The starting design was a 126-residue nanobody set against Rpo11, a subunit of archaeal DNA-directed RNA polymerase.

Target sequence: MPEMELRPISVTDNELEVEVIGENETILNPLKVRLLLDDDVELAEYIIEHPFLSNPKIFMRTRKGDATKALTRALKALQKEYKDFEKAFEDAVPTEQKE

Starting nanobody: QVQLVESGGGLVQAGGSLRLSCAASGNIFSFGIMGWYRQTPGSQRELVATIVLSPGGSAGNTNYVDSVKGRFTISGDNAKNTVYLQMSSLKPEDTAVYYCNLVSLGISARFGDEYWGQGTQVTVSS

Here is the predicted structure of the unmutated complex.
């Protein structure tokens, strides 16, 4: 997983808004996709208001269940994908060329 | 490795008050979501209250389920690495084992990691 932080802005039973610190667009769309794959998730979207003046924000809403737990499931799935990608990349790089 | 330890449970008469504490170890007071959940035998754990944690040490946004609004207050003390649940106007239906939970959001290698305490019993008698 790239180095970044998620700053929670607001959390309710069924809604959650987080700011993505570290300005890494690599996570925004994959996280949105993972959230929307969850049957409990009604809405997931990200907003980049000012690329140079503000951090992106992710908003989500669940139709049922705890929004925080839905976020947790999506993040764990995404971390597994990143680990699997890193392993595949390492296996494809010849040892004598890793310098 | 985060360890959460709840304390402050006990037996109290209806209408009384208790303050639960959740003490955390290590460097967990980065960005995260801490919550209190409760469970009765035969039921799933249910959310009671949440609080947003930040590195700056001030308690952030809070939320409560309808059944405890106006009676329970969640708060944080960054200096003590502790989150509290102040319970007032307690009712027999508040009887449960109370668990604190932390979801880590401040370290990308641990995104979505959950930590649970062992629980503390709250019993509210008539």

All structures and binding effects described here were predicted by computation, and none was measured.

The nanobody straddled the target's strands and a neighbouring helix. From CDR1, Phe31 and Ile33 flanked target Pro8. In CDR3, Leu105 paired its backbone with target Leu6, while Ser108 and Phe111 lay against the target's N-terminal stretch. On the helix, target Lys69 was surrounded by the binder's Tyr37, Asn101, Glu114 and Trp116. Each mutant was built on, and compared with, the best sequence so far, called the working design.

## Phe31→Tyr

The binder's Phe31 rested on target Glu5, Leu6, Arg7, Pro8 and Ile21. With tyrosine there, predicted affinity stayed about level, and the mutation was not kept. The new ring covered the same residues, suggesting that its hydroxyl added little. Elsewhere, binder Tyr37 settled against target Asp66, while binder Asn63 lost its hydrogen bond to target Asp13.

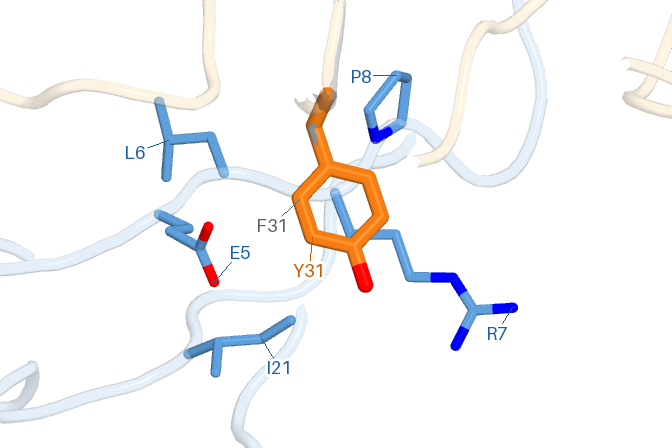
Phe31→Tyr, with the old side chain in gray, the new one in orange, and target Glu5, Leu6, Arg7, Pro8 and Ile21 in blue. Dashes in these pictures mark polar contacts in a single prediction; the text goes by what most predictions agree on, which may be fewer bonds.

## Gly32→His

Next along CDR1, Gly32 only grazed target Pro8. The computed verdict on histidine was reduced binding. It found no lasting partner, and several contacts slipped, including binder Phe31 against target Ile21 and binder Ser108 against target Met4. Fitting a ring here may have nudged the nanobody out of position.

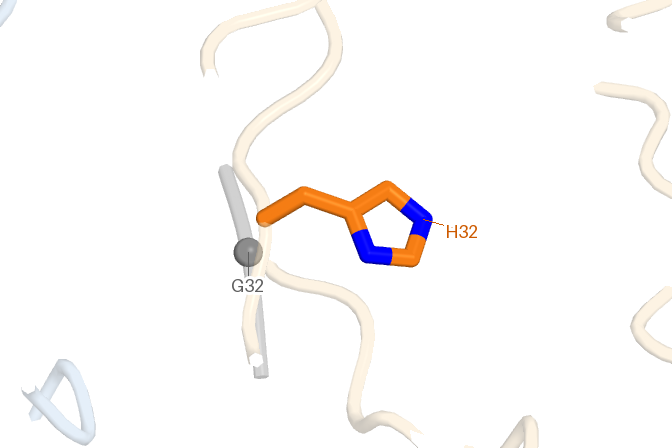
Gly32→His, with no target residue near enough to draw.

## Leu105→Tyr

Besides its backbone hydrogen bond, the binder's Leu105 pressed its side chain against target Leu6 and Pro8. Tyrosine was predicted to impair binding severely. The mutant could not be placed reliably on the target, so its contacts are unknown. A rigid ring with a polar tip probably suited this hydrophobic spot poorly.

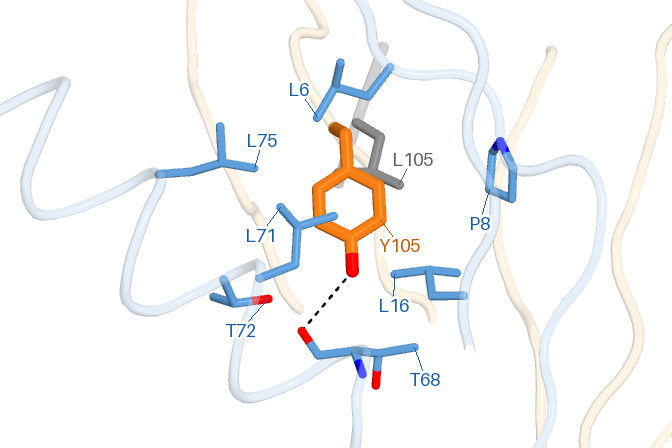
Leu105→Tyr among target Leu6, Pro8, Leu16, Leu71 and Leu75.

## Leu105→Met

Methionine is also hydrophobic, but longer than the leucine that met target Leu6 and Pro8, and unbranched. The sequence containing it was modelled as binding far more loosely. No dependable binding position emerged, which suggests that the site needed leucine's shape as well as its greasiness.

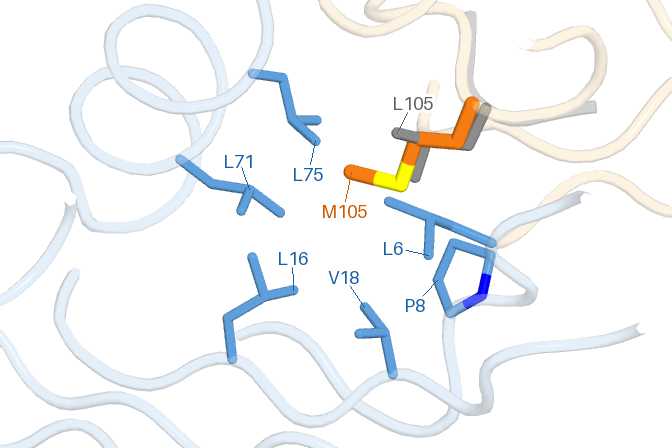
Leu105→Met with target Leu6, Pro8, Leu16, Val18, Leu71 and Leu75.

## Ser108→Ile

In CDR3, Ser108 nestled against target Met1 and Met4, hydrogen-bonded to the backbone of target Pro2, and used its own backbone to reach target Gln79. When isoleucine was introduced, the predicted complex was much weaker, with no clear arrangement of the partners. Isoleucine removes the hydroxyl and adds bulk, and either could have upset this close fit.

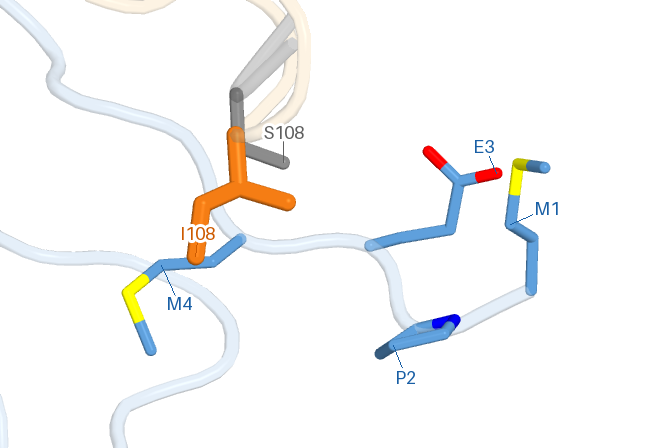
Ser108→Ile beside target Met1, Pro2, Glu3 and Met4.

## Ile33→Ala

The binder's Ile33 bridged strand and helix, touching target Pro8, Val11 and Thr68. With alanine, computed affinity fell far below that of the working design. The nanobody had no convincing placement, plausibly because a lone methyl group left the space between those residues unfilled.

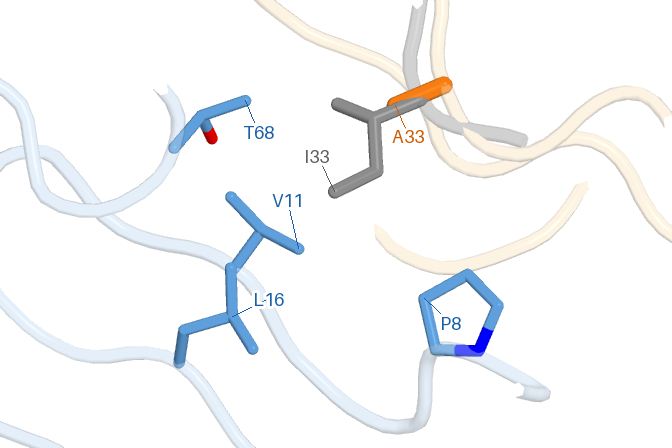
Ile33→Ala, laid onto the working design's pose, with target Pro8, Val11, Leu16 and Thr68.

## Ile33→Tyr

This mutant put a larger, aromatic side chain where isoleucine had met target Pro8, Val11 and Thr68. The predicted verdict was sharply reduced binding. Again the complex was too uncertain to read. With both a smaller and a larger residue faring badly, the site appeared to demand a close match in shape.

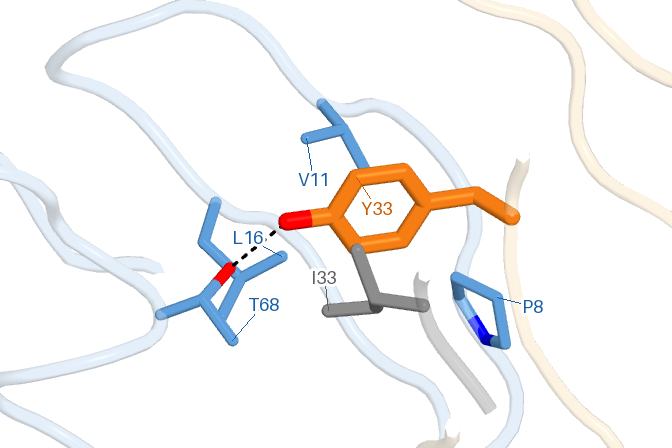
Ile33→Tyr facing target Pro8, Val11, Leu16 and Thr68.

## Gly32→Asn

Asparagine replaced the CDR1 glycine that brushed target Pro8. By prediction it made little difference to binding, and glycine stayed. Asn32 held no steady contact. Binder Ser108 gained a backbone hydrogen bond with target Met4, while binder Glu114 came away from target Thr72. The loop seemed to accommodate this smaller side chain more easily than histidine.

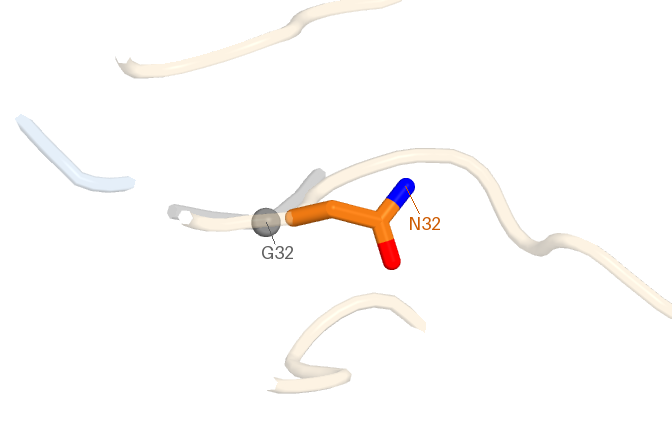
Gly32→Asn, with no target residue within drawing range.

## Glu114→Thr

The binder's Glu114 formed a salt bridge with target Lys69 and lay against both that lysine and Thr72. The sequence containing threonine was predicted to bind much more loosely, and it found no trustworthy position on the target. A neutral side chain cannot form the salt bridge, making the lost charge a likely cause.

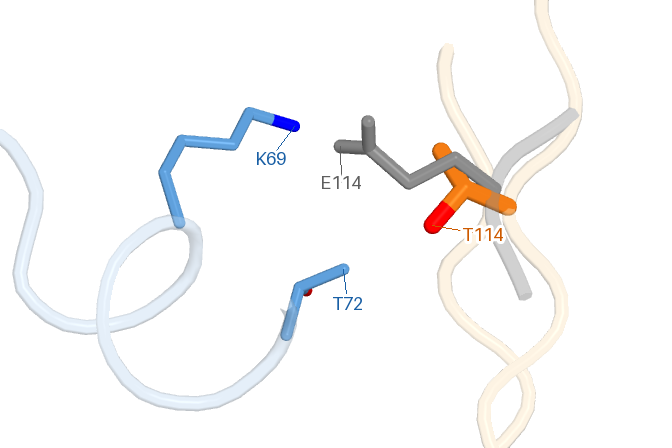
Glu114→Thr, laid onto the working design's pose, with target Lys69 and Thr72.

## Ala109→Tyr

Ala109 in CDR3 engaged the target through a hydrogen bond from its backbone to target Gln79. When tyrosine was introduced, the modelled complex was weaker. That bond survived, but the ring added no contact, and binder Ser108 and Asn63 lost their respective holds on target Met4 and Asp13. The extra bulk may have shifted the loop without offering anything in return.

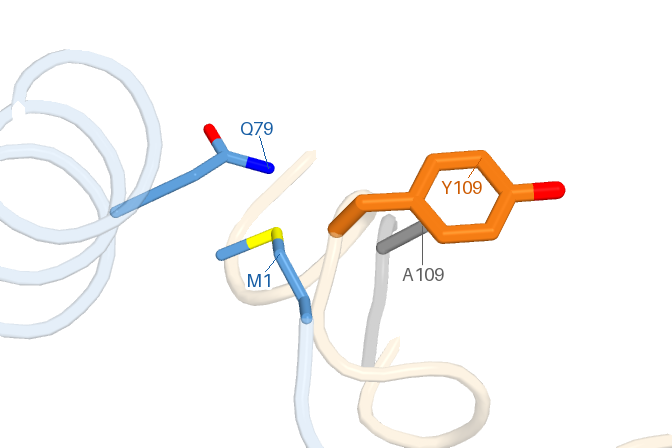
Ala109→Tyr near target Met1 and Gln79.

## Gly112→Pro

The binder's Gly112 skimmed the target helix at Thr72, Leu75 and Lys76. With proline, predicted affinity diminished. Proline did rest on target Leu75, and binder Glu114 gained a salt bridge to target Lys76. However, binder Ser108 and Ala109 lost their backbone hydrogen bonds to target Gln79, and Ser108 left target Met4. Proline's restricted backbone probably reshaped CDR3 at a cost greater than the local gains.

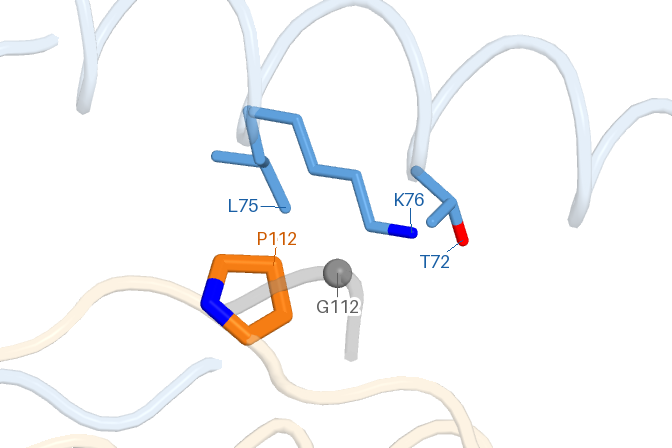
Gly112→Pro alongside target Thr72, Leu75 and Lys76.

## Glu114→Tyr

Here tyrosine replaced the glutamate that paired with target Lys69 and touched Thr72. The computed verdict was greatly reduced binding. No reliable complex emerged. Like threonine, tyrosine is uncharged, and its larger surface apparently could not stand in for the salt bridge.

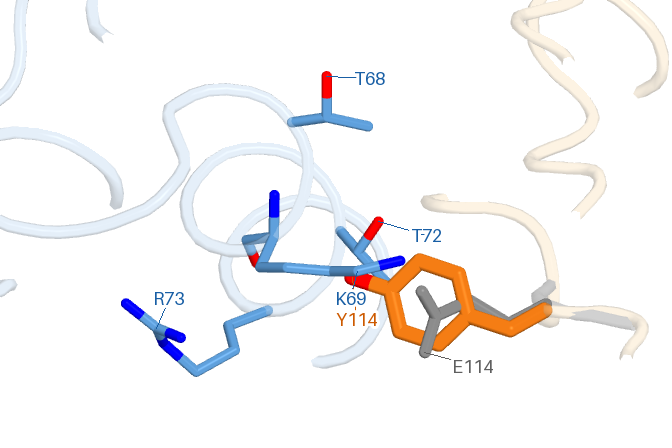
Glu114→Tyr, laid onto the working design's pose, with target Thr68, Lys69, Thr72 and Arg73.

## Glu114→Asp

Aspartate shortened the side chain that reached target Lys69 and Thr72 by one carbon. It was predicted to improve binding, and this mutant became the working design. Asp114 kept the salt bridge and the contact with Thr72, though it no longer lay along the lysine, and binder Tyr37 now leaned on target Asp66. Set beside threonine and tyrosine, this points to negative charge as the requirement. The shorter, less flexible acid may have held that charge in place more easily.

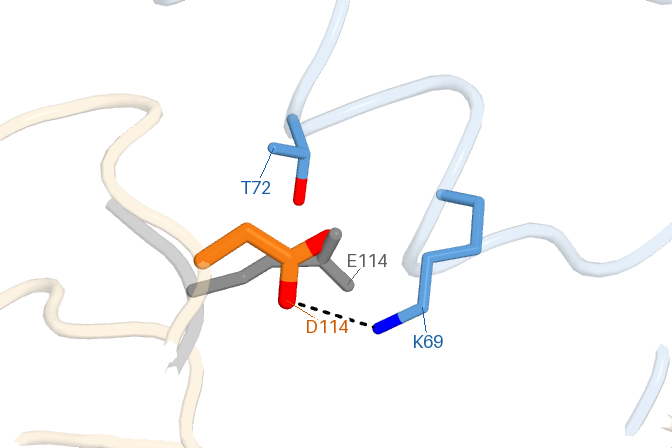
Glu114→Asp with target Lys69 and Thr72.

## Phe31→Tyr with Asp114

Tyrosine again replaced the binder's Phe31, which still covered target Glu5 through Pro8 and Ile21. The sequence containing it was predicted to bind more tightly, so Phe31→Tyr/Glu114→Asp became the working design. The ring touched the same residues, and binder Asp113 lost its salt bridge to target Lys76, so the contacts do not explain the gain. The same mutation had been neutral earlier, suggesting that its effect depended on the surrounding sequence.

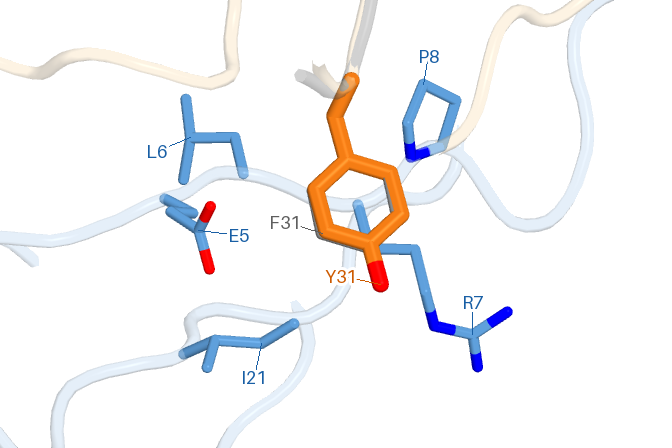
Phe31→Tyr against target Glu5, Leu6, Arg7, Pro8 and Ile21.

## Ile107→Leu

Ile107 in CDR3 made only glancing contact with target Met4. When leucine was introduced, the computed complex was weaker. Leucine had no stable contact, and the rest of the interface was unchanged, leaving the cause unclear. Isoleucine's branch next to the backbone may have helped to shape the loop.

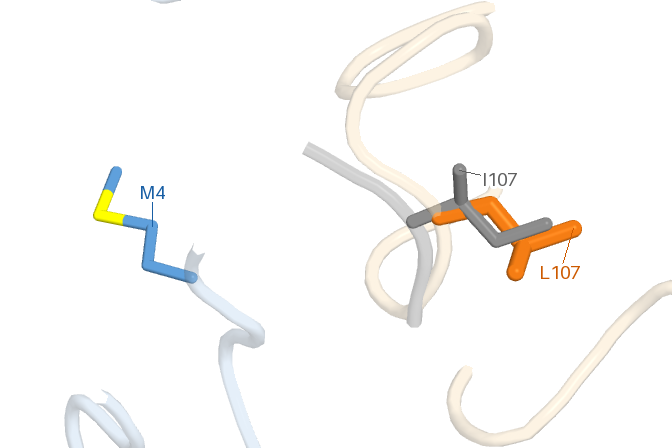
Ile107→Leu next to target Met4.

## Ser30→Met

The binder's Ser30, in CDR1, had no regular contact with the target. With methionine, predicted affinity dropped below that of the working design. Methionine found no partner either, and the only change was that binder Asn63 now touched target Val11. Nothing in these contacts accounts for the drop.

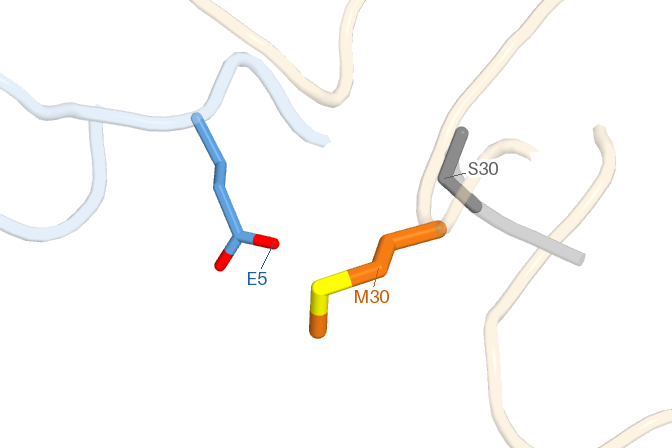
Ser30→Met near target Glu5.

## Pro55→Ser

Pro55 sat in CDR2 without any lasting hold on the target. The modelled verdict on serine was much poorer binding. Serine also stayed clear of the target. Elsewhere, binder Asp113 regained its salt bridge to target Lys76, while binder Ser108 lost a backbone hydrogen bond that the working design made with target Met4. Proline may have supported the interface by stiffening CDR2, though the contacts hardly explain so large an effect.

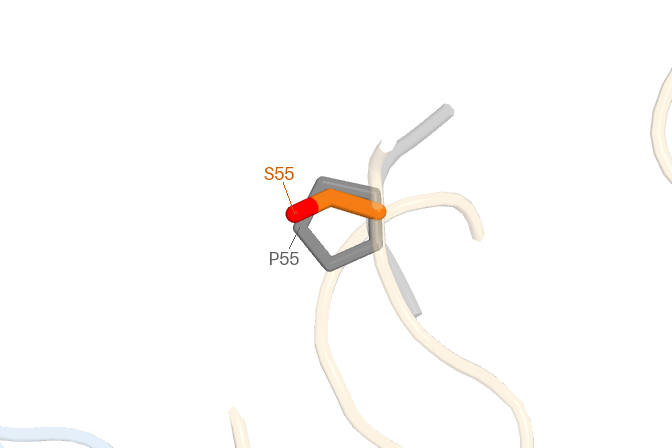
Pro55→Ser, with no target residue close enough to show.

## Gly32→Trp

The largest side chain replaced the binder glycine at the edge of target Pro8. Tryptophan was predicted to impair binding badly. It made no steady contact, while binder Ile33 lost target Val11, and binder Ser108 lost both target Met1 and its hydrogen bond to target Pro2. Together with asparagine and histidine, it suggests that disruption grew with side-chain size here.

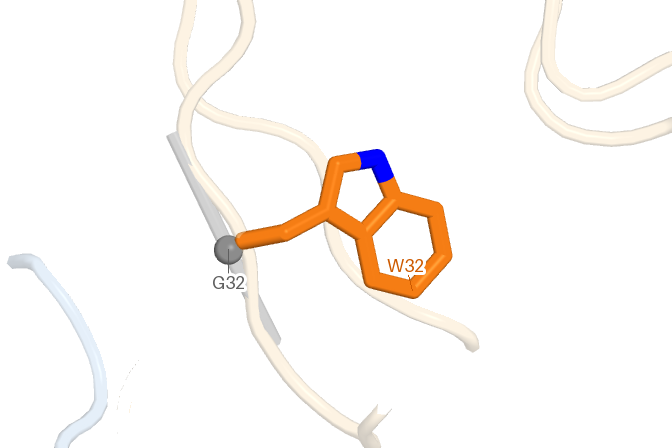
Gly32→Trp, with no target residue near enough to appear.

## Ile33→Thr

Threonine branches like the binder isoleucine that touched target Pro8, Val11 and Thr68, but is smaller and carries a hydroxyl. The sequence containing it was computed to bind far more loosely, and its position on the target was uncertain. Branching alone seemed insufficient without isoleucine's hydrophobic bulk.

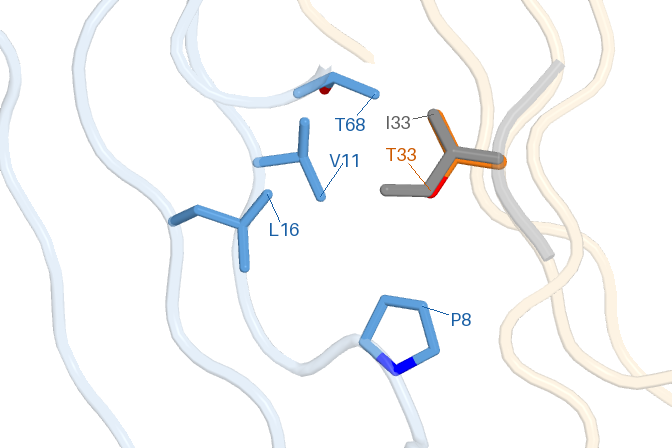
Ile33→Thr, laid onto the working design's pose, with target Pro8, Val11, Leu16 and Thr68.

## The final design

The best design was Phe31→Tyr/Glu114→Asp. It was predicted to bind far better than the starting nanobody, although confidence in its modelled interface was only moderate.

Final nanobody: QVQLVESGGGLVQAGGSLRLSCAASGNIFSYGIMGWYRQTPGSQRELVATIVLSPGGSAGNTNYVDSVKGRFTISGDNAKNTVYLQMSSLKPEDTAVYYCNLVSLGISARFGDDYWGQGTQVTVSS

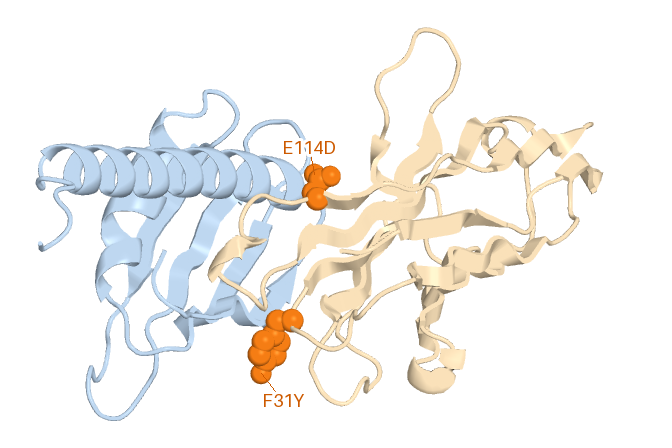
The whole final complex, with the target in pale blue, the binder in pale orange, and the binder's Tyr31 and Asp114 as orange spheres.

## What this target wants

The predictions favored closely fitted hydrophobic side chains around target Pro8: isoleucine at binder position 33 and leucine at 105, where every replacement tried was very costly. Beside them, an aromatic ring at 31 covered the target strand, with tyrosine preferred once Asp114 was present.

On the helix, they favored a negative charge at binder position 114 facing target Lys69, and aspartate over glutamate. At the target's N-terminus, they preferred small, hydrogen-bonding serine to isoleucine at binder position 108, in a loop whose backbone could reach target Gln79. The binder's Phe111 also made broad contact, and its Tyr37, Asn101 and Trp116 surrounded target Lys69, but none of these was mutated, so their importance remains untested.

The changes to avoid, by these predictions, were removing the charge at binder position 114, adding rings at 32 or 109, and putting proline at 112. Little contact did not mean that a position was free to change: the binder's Ser30, Pro55 and Ile107 were all favored over the substitutes tried, possibly because they helped to hold the binding loops in shape.